The starting design was a 71-residue minibinder set against a DUF6314 domain-containing protein from Chishiuella changwenlii. Its helix lay across a largely hydrophobic face of the target's strands, with its fourth strand and several loops adding contacts around the edge. All structures and effects on binding described here were computed, not measured, and each outcome reflects how a structure prediction model rated the interface.

Target sequence: MYTNKPILSFLLGDWTIYREIYSDELLSGQAEGYVTFEESESNSLSYTEKGETYFFDIKKLIPFQKKFLYEFSLDTLTVYFADGVDNGKIYQHYALEDFQNKKVESSEKHFCGNDIYQSYYVIKSDEEFFMKTIINGPKKNFIIDTLFEKVI

Starting binder sequence: MLILYIETDDYIIRVYLIDRKDGKARYRIYIRPRGSKDEYVKDLILDDDESLESIKRTALTVAKFIPFLVF

Structure prediction before any mutation:
């Protein structure tokens, strides 16, 4: 049975996303897409994302898709990659107490190579949340801001 | 068919033409970050008259944003 019903229930379902991508603090791209959270196994949600990103420097729409697995425990949320070469690796890890405070910061500090990935959520309303991902490495510095809006 | 081989300080990138259909061309882009055993793959459909320079710039842009832009 689900132990973190309010958070799981909040995420469950379909969302539209709008995303802004900053490279070295300069807006470099914008994306639109859809995300679905579906119940998977006990206390888990499958996350599926599809959309397109417009990159200003090449003036092209680049389609994207990504899958994650959200696994809930009594006091944590662990997000695993669920596709591609990283399948099964931990992407982000959160304390659920922080999620209830409408700001959740990931402590996933080391992800492949020399790049550090940090992500957090900001709950805006019952039908809207924001996810910011900060990527810092020797040769890349990105901020990815994603606004989720509930469908239906 | 391999159409581009790109080496940068950060990546080794290979671009293959997979097929052409209905005025479009499908490309498969393989991206290996230097120092990593992992190789990321992205398929893209572009106009079949896209220049090699444009395809190169596109592959380089995609490489900057792995693993987050769908691979």
């Amino acid at each position: 049975m689900y132990t973190n019903k309010p958070i799981l229930s909040f995420l469950l379902g379909d969302w539209t996303i709008y995303r802004e991508i900053y490279s070295d603090e300069l807006l470099s791209g914008q994306a639109e897409g859809y995300v679905t959270f579906e119940e998977s196994e006990s206390n888990s949600l499958s996350y599926t994302e599809k959309g397109e990103t417009y990159f200003f420097d090449i003036k092209k729409l680049i389609p994207f898709q990504k899958k994650f697995l959200y696994e809930f425990s009594l006091d944590t949320l662990t997000v695993y990659f669920a596709d591609g070469v990283d399948n099964g690796k931990i992407y982000q890890h959160y304390a659920l107490e922080d999620f209830q405070n409408k700001k959740v910061e990931s402590s996933e500090k080391h992800f492949c190579g020399n790049d550090i990935y940090q992500s957090y959520y900001v709950i805006k309303s019952d039908e809207e949340f924001f996810m910011k991902t900060i990527i810092n490495g020797p040769k890349k510095n990105f901020i990815i801001d994603t606004l989720f809006e509930k469908v239906i | 068919m391999l159409i581009l081989y790109i080496e940068t300080d950060d990546y080794i990138i290979r671009v293959y033409l997979i097929d052409r259909k209905d005025g479009k061309a499908r490309y498969r882009i393989y991206i290996r970050p230097r120092g990593s055993k992992d190789e990321y793959v992205k398929d893209l459909i572009l106009d079949d008259d896209e220049s090699l320079e444009s395809i190169k710039r596109t592959a380089l842009t995609v490489a900057k944003f792995i693993p987050f832009l769908v691979f």

On the binder's helix, Thr61, Phe65 and Leu69 gathered around target Phe55, while Pro67 and Phe68 reached other aromatic side chains. At the margins, binder Asp9 and Asp10 paired with target Lys139, binder Glu50 with target Lys60, and binder Tyr40 with target Asp86. Every mutation below was made in the binder, and each candidate was built on and compared with the best design so far.

## Candidate 1: F65I

Binder Phe65 rested against target Ile21, Phe55 and Phe142. With F65I, the design was inferior by the score, and the mutation was dropped. Isoleucine still met both target phenylalanines but no longer reached Ile21, suggesting that it was too short to span this hydrophobic patch.

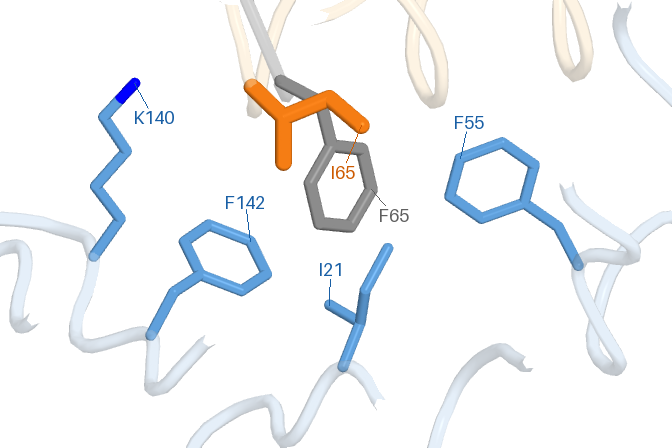
F65I is shown with the old side chain in gray, the new one in orange, and target Ile21, Phe55, Lys140 and Phe142 in blue. These views use one predicted model apiece and draw its polar contacts as dashes; only those that persist from model to model count as bonds in the text.

## Candidate 2: D38E, Y40A and E50N

Binder Asp38, in a loop, and Tyr40, on the fourth strand, both touched target Val85 and bonded to target Lys89 and Asp86, respectively; loop residue Glu50 paired with target Lys60. The model judged the triple mutant less likely to bind, and it was set aside. Glu38 lost the salt bridge, Ala40 only grazed Val85, and Asn50 held Lys60 by a hydrogen bond. The lost polar contacts may have mattered, but no single mutation could be blamed.

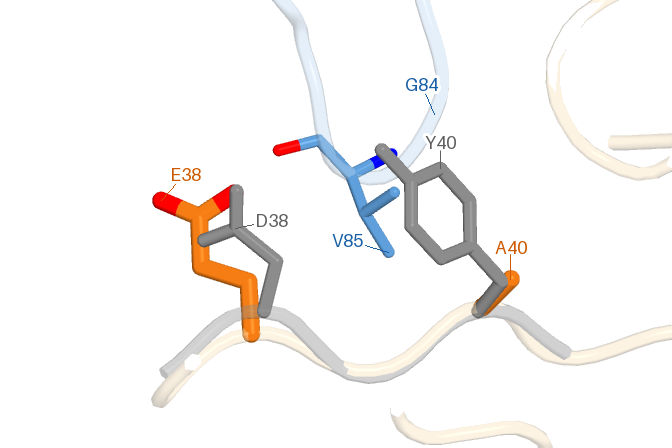
D38E and Y40A are shown near target Gly84 and Val85, with the old binder laid onto the new pose.

## Candidate 3: F68M

Near the end of the helix, binder Phe68 contacted target Tyr91, Tyr117 and Ile135. F68M left the score essentially unchanged and was not adopted. Methionine kept both tyrosine contacts, so an aromatic ring appeared unnecessary here.

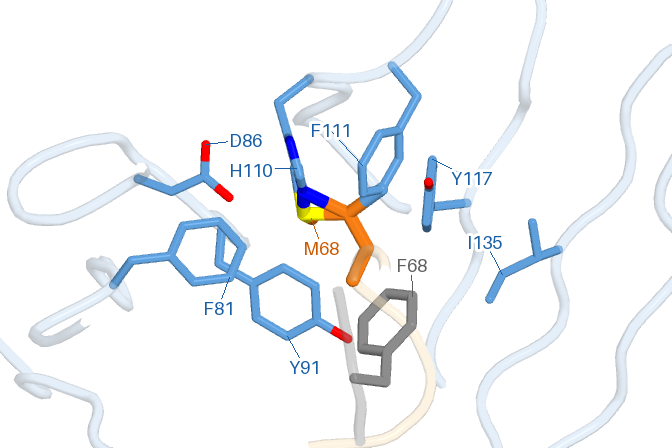
F68M is shown among target residues including Tyr91, Tyr117 and Ile135.

## Candidate 4: I18L, P67R and F71N

Binder Ile18, on the second strand, had no stable target contact. Pro67 lay against target Phe81 and Phe111, its backbone bonded to Lys66, and the binder's terminal Phe71 brushed target Gln65 and Gly84. The combination proved superior by the score, and all three mutations were carried forward.

Arg67 kept the backbone hydrogen bond, touched target Cys112 and formed a salt bridge with target Asp86, although it also approached the like-charged Lys89. Leu18 remained off the interface, and Asn71 only skimmed target Gln65 and Asp83. The salt bridge was a plausible source of the gain, though this candidate did not isolate it.

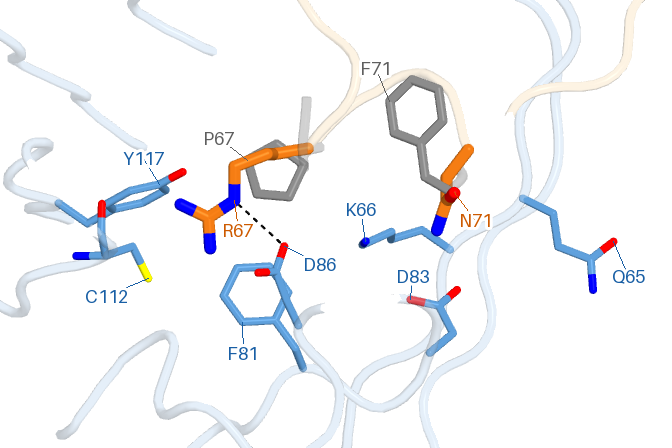
P67R and F71N are shown with target residues including Gln65, Lys66, Asp83, Asp86 and Cys112.

## Candidate 5: Y40R

Binder Tyr40 leaned on target Val85 and hydrogen-bonded to Asp86. By the model, Y40R made binding more likely, and this became the best design so far. Arginine preserved the Val85 contact and formed a salt bridge with Asp86, probably complementing this acidic loop better than a neutral hydroxyl had. Elsewhere, binder Lys42, Val62 and Phe65 gained contacts, while binder Asp38 lost its salt bridge.

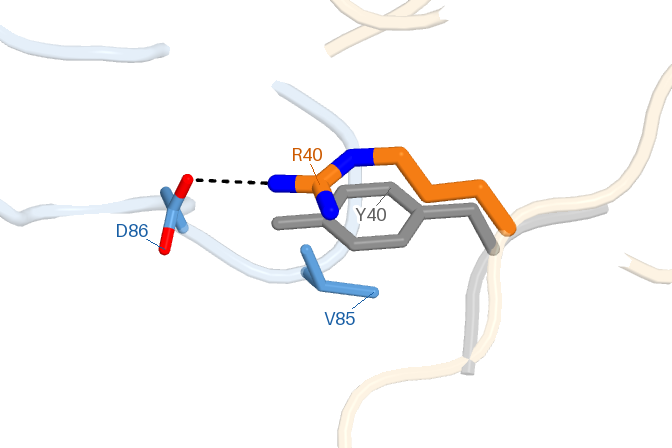
Y40R is shown beside target Val85 and Asp86.

## Candidate 6: R40M, L44V and T58R

On the binder's fourth strand, Arg40 engaged target Val85 and Asp86, and Leu44 touched target Ile62; helix residue Thr58 sat against target Ile58 and Lys60. This candidate was far inferior by the score and was discarded. The model could not place it reliably, so no new contacts could be read. Removing a salt bridge and putting a bulky positive residue beside Lys60 were possible causes.

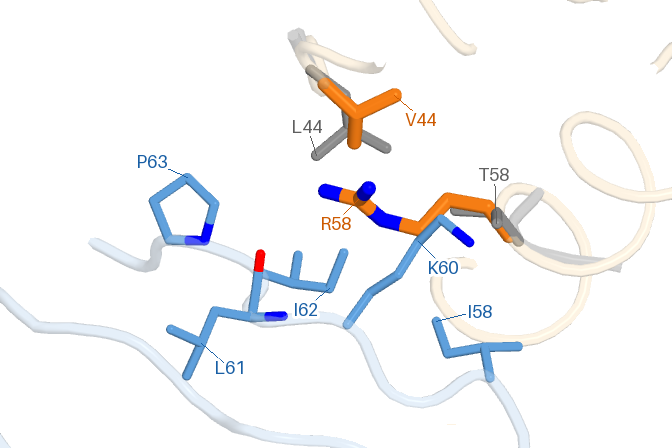
T58R and L44V are shown near target Ile58, Lys60 and Ile62, with the variant laid onto the earlier design's pose.

## Candidate 7: L44V

Made alone, L44V shortened the strand residue that touched target Ile62. The result was less likely to bind, by the model, and leucine stayed. Valine still reached Ile62, but binder Val62 lost its own contact there, and a backbone hydrogen bond with target Gln65 passed from binder Leu69 to Asn71. The smaller side chain may have altered how the helix sat. The milder loss implied that L44V did not account for all of the preceding result.

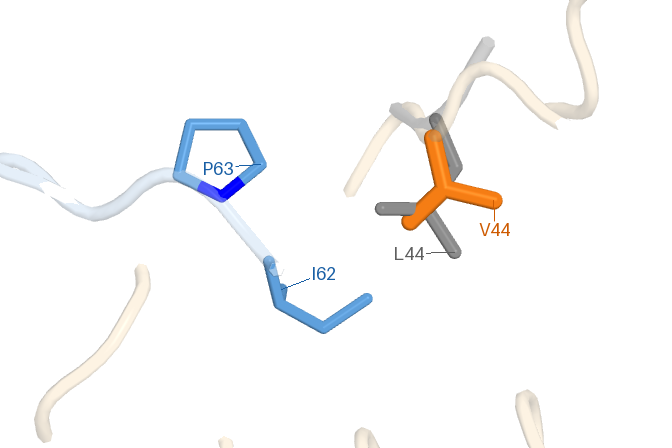
L44V is shown beside target Ile62 and Pro63.

## Candidate 8: Y11L

Binder Tyr11, on the second strand, made only glancing contact with target Lys140. Y11L was inferior by the score and was not kept. Leucine had no lasting target contact, and the salt bridge to target Lys139 moved from binder Asp10 to Asp9 amid other scattered gains and losses. These contacts did not clearly explain the result.

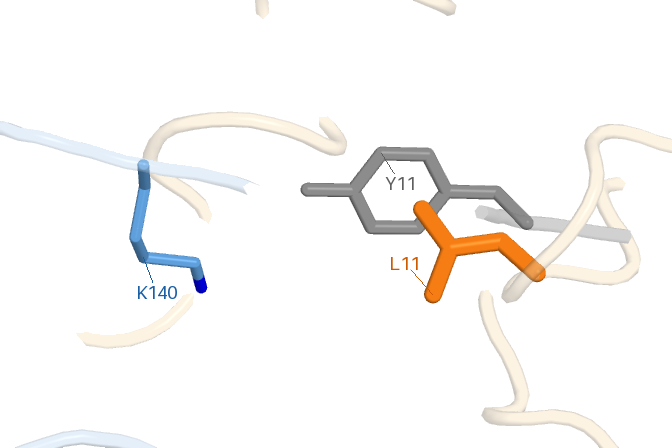
Y11L is shown with target Lys140.

## Candidate 9: L46A

Binder Leu46, on the fourth strand, lay against target Lys60. The model found L46A about as likely to bind, so leucine was retained. Alanine fell out of contact, and binder Thr58 replaced Ser54 in hydrogen bonding to Lys60. The leucine contact seemed dispensable, or was offset by such adjustments.

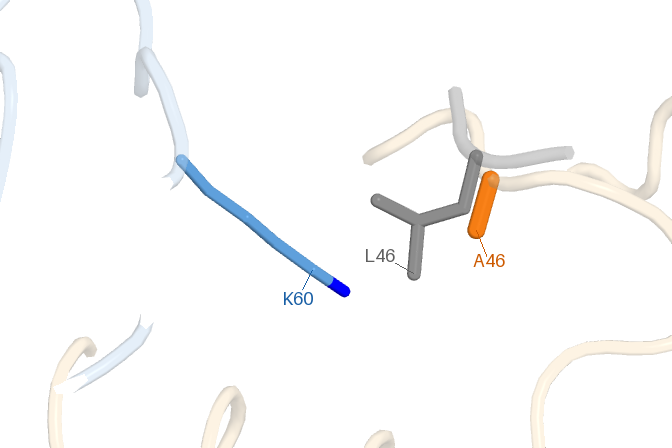
L46A is shown with target Lys60.

## Candidate 10: E50L

Binder Glu50 formed a salt bridge from its loop to target Lys60. E50L was comparable by the score and was not carried forward. Leucine rested against the lysine instead, suggesting that the charge pair added little or that nonpolar contact could replace it.

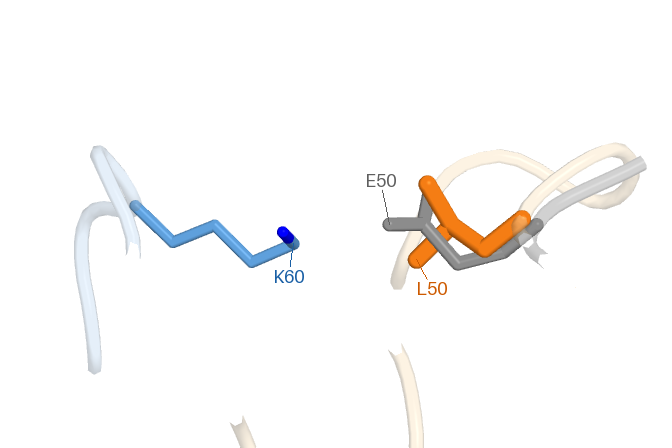
E50L is shown beside target Lys60.

## Candidate 11: F65V

Binder Phe65 by now touched target Ile21, Ser23, Ser28, Phe55 and Phe142. F65V made the design far less likely to bind, by the model, and was rejected. Valine reached only the phenylalanines, and binder Thr61 and Val62 also lost contacts. As with isoleucine earlier, a short branched side chain apparently could not cover the surface that the ring did.

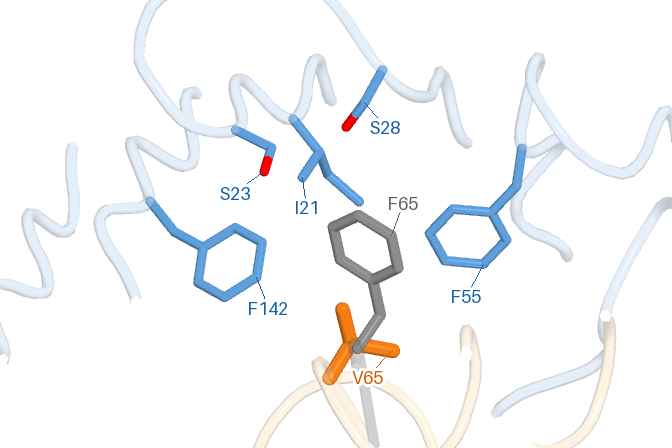
F65V is shown among target Ile21, Ser23, Ser28, Phe55 and Phe142.

## Candidate 12: F68I

At this stage, binder Phe68 sat against target Ile21, Ile135, Phe142 and Ile144. F68I was superior by the score and joined the best design so far. Isoleucine kept all of these contacts but Ile135, while binder Asp10 gained contact with target Lys139 and binder Asn71 with the target's own Phe68. A compact hydrophobic residue may have let the end of the helix settle more comfortably. Methionine had brought no such gain, though it was tried in different surroundings.

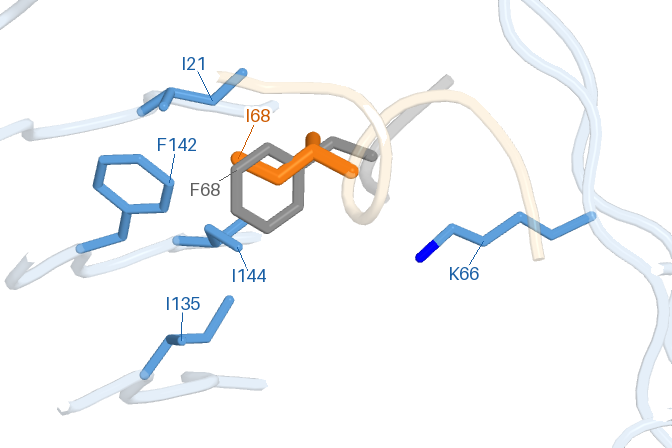
F68I is shown among target Ile21, Lys66, Ile135, Phe142 and Ile144.

## Candidate 13: E39L, R40L and I68E

Binder loop residue Glu39 grazed target Val85, Arg40 paired with target Asp86, and Ile68 contacted target Ile21, Phe142 and Ile144. Together, the mutations made binding less likely by the model, and none was kept. Leu39 remained marginal, Leu40 touched Val85 without the salt bridge, and Glu68 left Ile21 and Ile144 to bond with target Tyr117 and Lys140. Losing the Asp86 pairing and placing a charge by a hydrophobic patch could each have contributed.

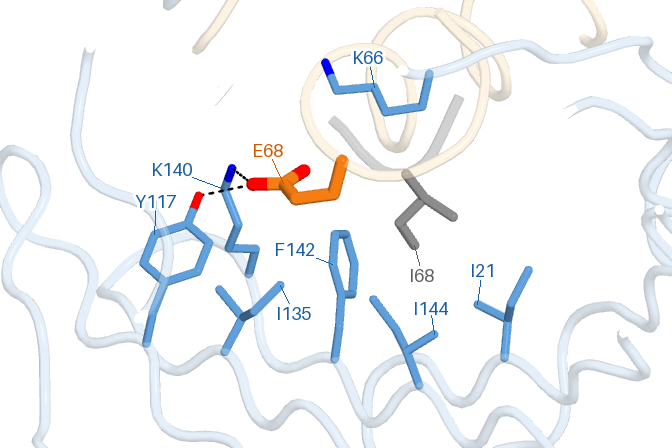
I68E is shown with target residues including Ile21, Tyr117, Lys140 and Phe142.

## Candidate 14: R67H

Binder Arg67 formed a salt bridge with target Asp86, touched Cys112 and bonded through its backbone to Lys66. By the score, R67H was inferior, so arginine remained. Histidine lay against target Phe111, Cys112 and Tyr117 but made neither polar interaction. The added packing apparently did not replace a long, positive side chain able to reach Asp86.

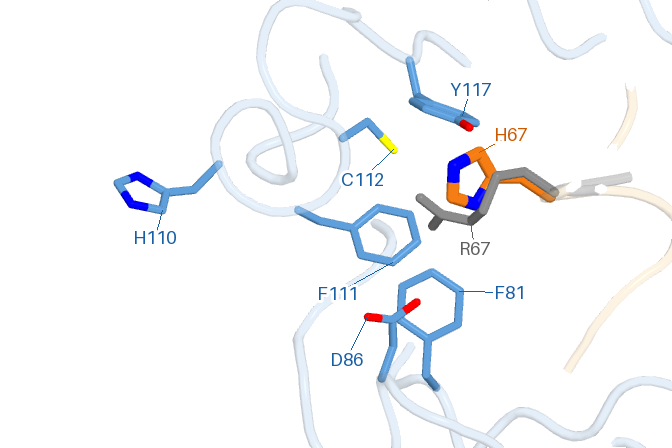
R67H is shown with target residues including Asp86, Phe111, Cys112 and Tyr117.

## Candidate 15: E50V

Binder Glu50 was still paired with target Lys60. With E50V, the modelled likelihood of binding was about the same, and glutamate stayed. Valine made no stable target contact, which strengthened the inference that this salt bridge contributed little.

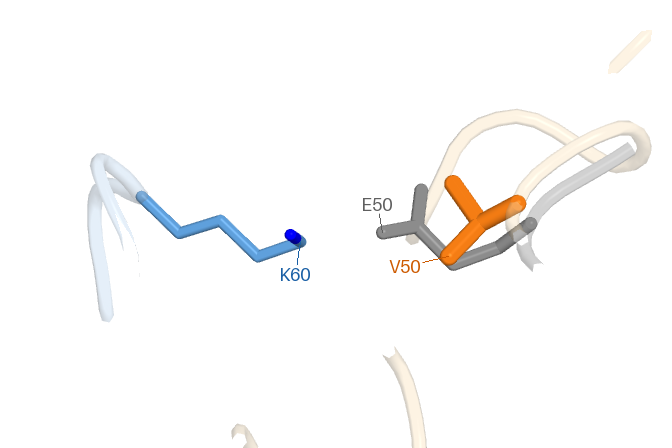
E50V is shown with target Lys60.

## Candidate 16: N71Y

The binder's terminal Asn71 now nestled among target Lys66, Phe68, Phe81 and Asp83. It hydrogen-bonded to Asp83 and the backbone of target Lys67, and its own backbone bonded to that of target Val85. N71Y was far inferior by the score and was dropped. Tyrosine kept most of the packing but none of these hydrogen bonds, suggesting that the site suited a small polar amide better than a bulky ring.

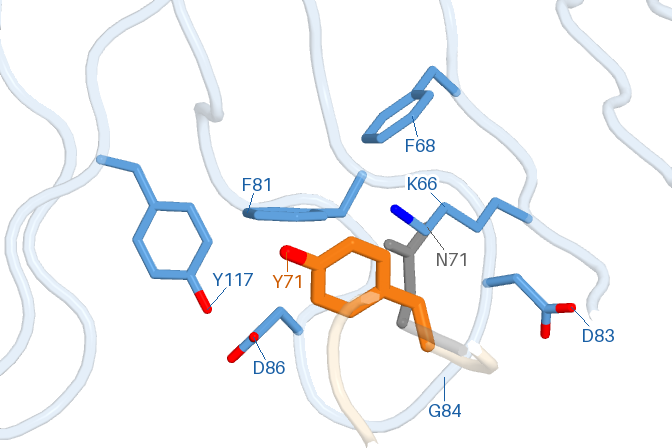
N71Y is shown with target residues including Lys66, Phe68, Phe81 and Asp83.

## Candidate 17: R40Q, R67W and V70N

Binder Arg40 and Arg67 both paired with target Asp86, while Val70, just past the helix, lightly touched target Gln65 and Lys66. The model rated this candidate less likely to bind, and it was not adopted. Gln40 lost steady contact, Trp67 spread over target Lys66, Tyr91, Tyr117 and Ile135, and the Asn70 backbone bonded to Lys66. Giving up the Asp86 salt bridges probably outweighed the new contacts, although the mutations' effects could not be separated.

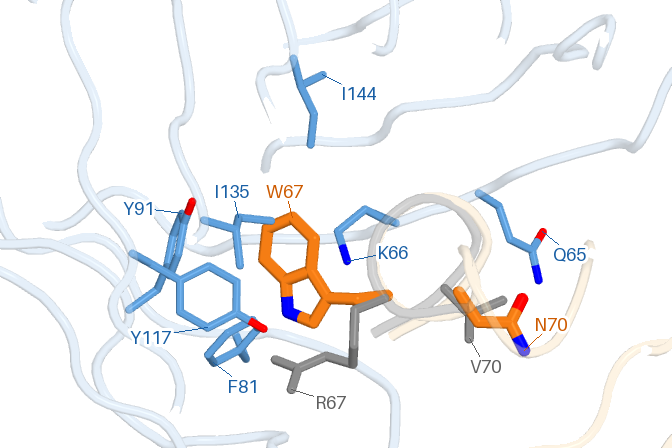
R67W and V70N are shown with target residues including Gln65, Lys66, Tyr91, Tyr117 and Ile135.

## The resulting design

Candidate 12 was the best design overall, carrying I18L, Y40R, P67R, F68I and F71N. It was far superior to the starting design by the score, and its interface was predicted with confidence.

Final binder sequence: MLILYIETDDYIIRVYLLDRKDGKARYRIYIRPRGSKDERVKDLILDDDESLESIKRTALTVAKFIRILVN

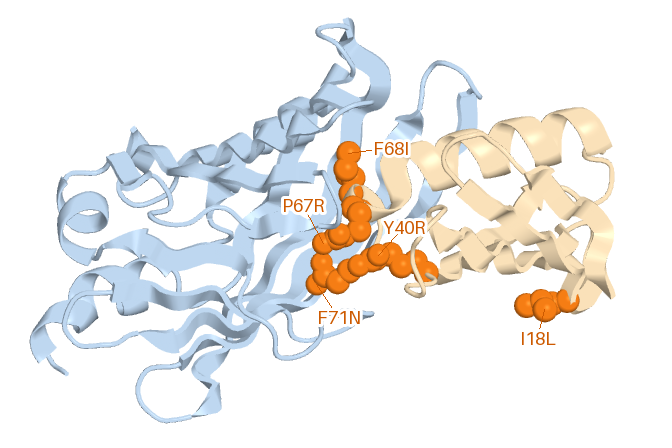
The whole final complex is shown with the target in pale blue, the binder in pale orange and the side chains that differ from the start as orange spheres.

The predictions favored a binder that covered the target's hydrophobic patch at Ile21, Phe55, Phe142 and Ile144 with side chains sized to each position: a broad phenylalanine at binder position 65 and a more compact isoleucine at 68. Beside that patch, they favored polar partners for the target's loop from Asp83 to Asp86, namely arginines at binder positions 40 and 67 and a small, hydrogen-bonding asparagine at 71. Binder Leu44 and Tyr11 were preferred to the replacements tried, for less evident reasons, while the contribution of Leu18 was never isolated. Binder positions 46 and 50, near target Lys60, each tolerated losing their contact.

By these predictions, the changes to avoid were short branched residues at binder position 65, valine at 44, a bulky ring at 71 and loss of the positive charges facing target Asp86. Charged residues at 58 and 68 also warranted caution, although they were tried only alongside other mutations.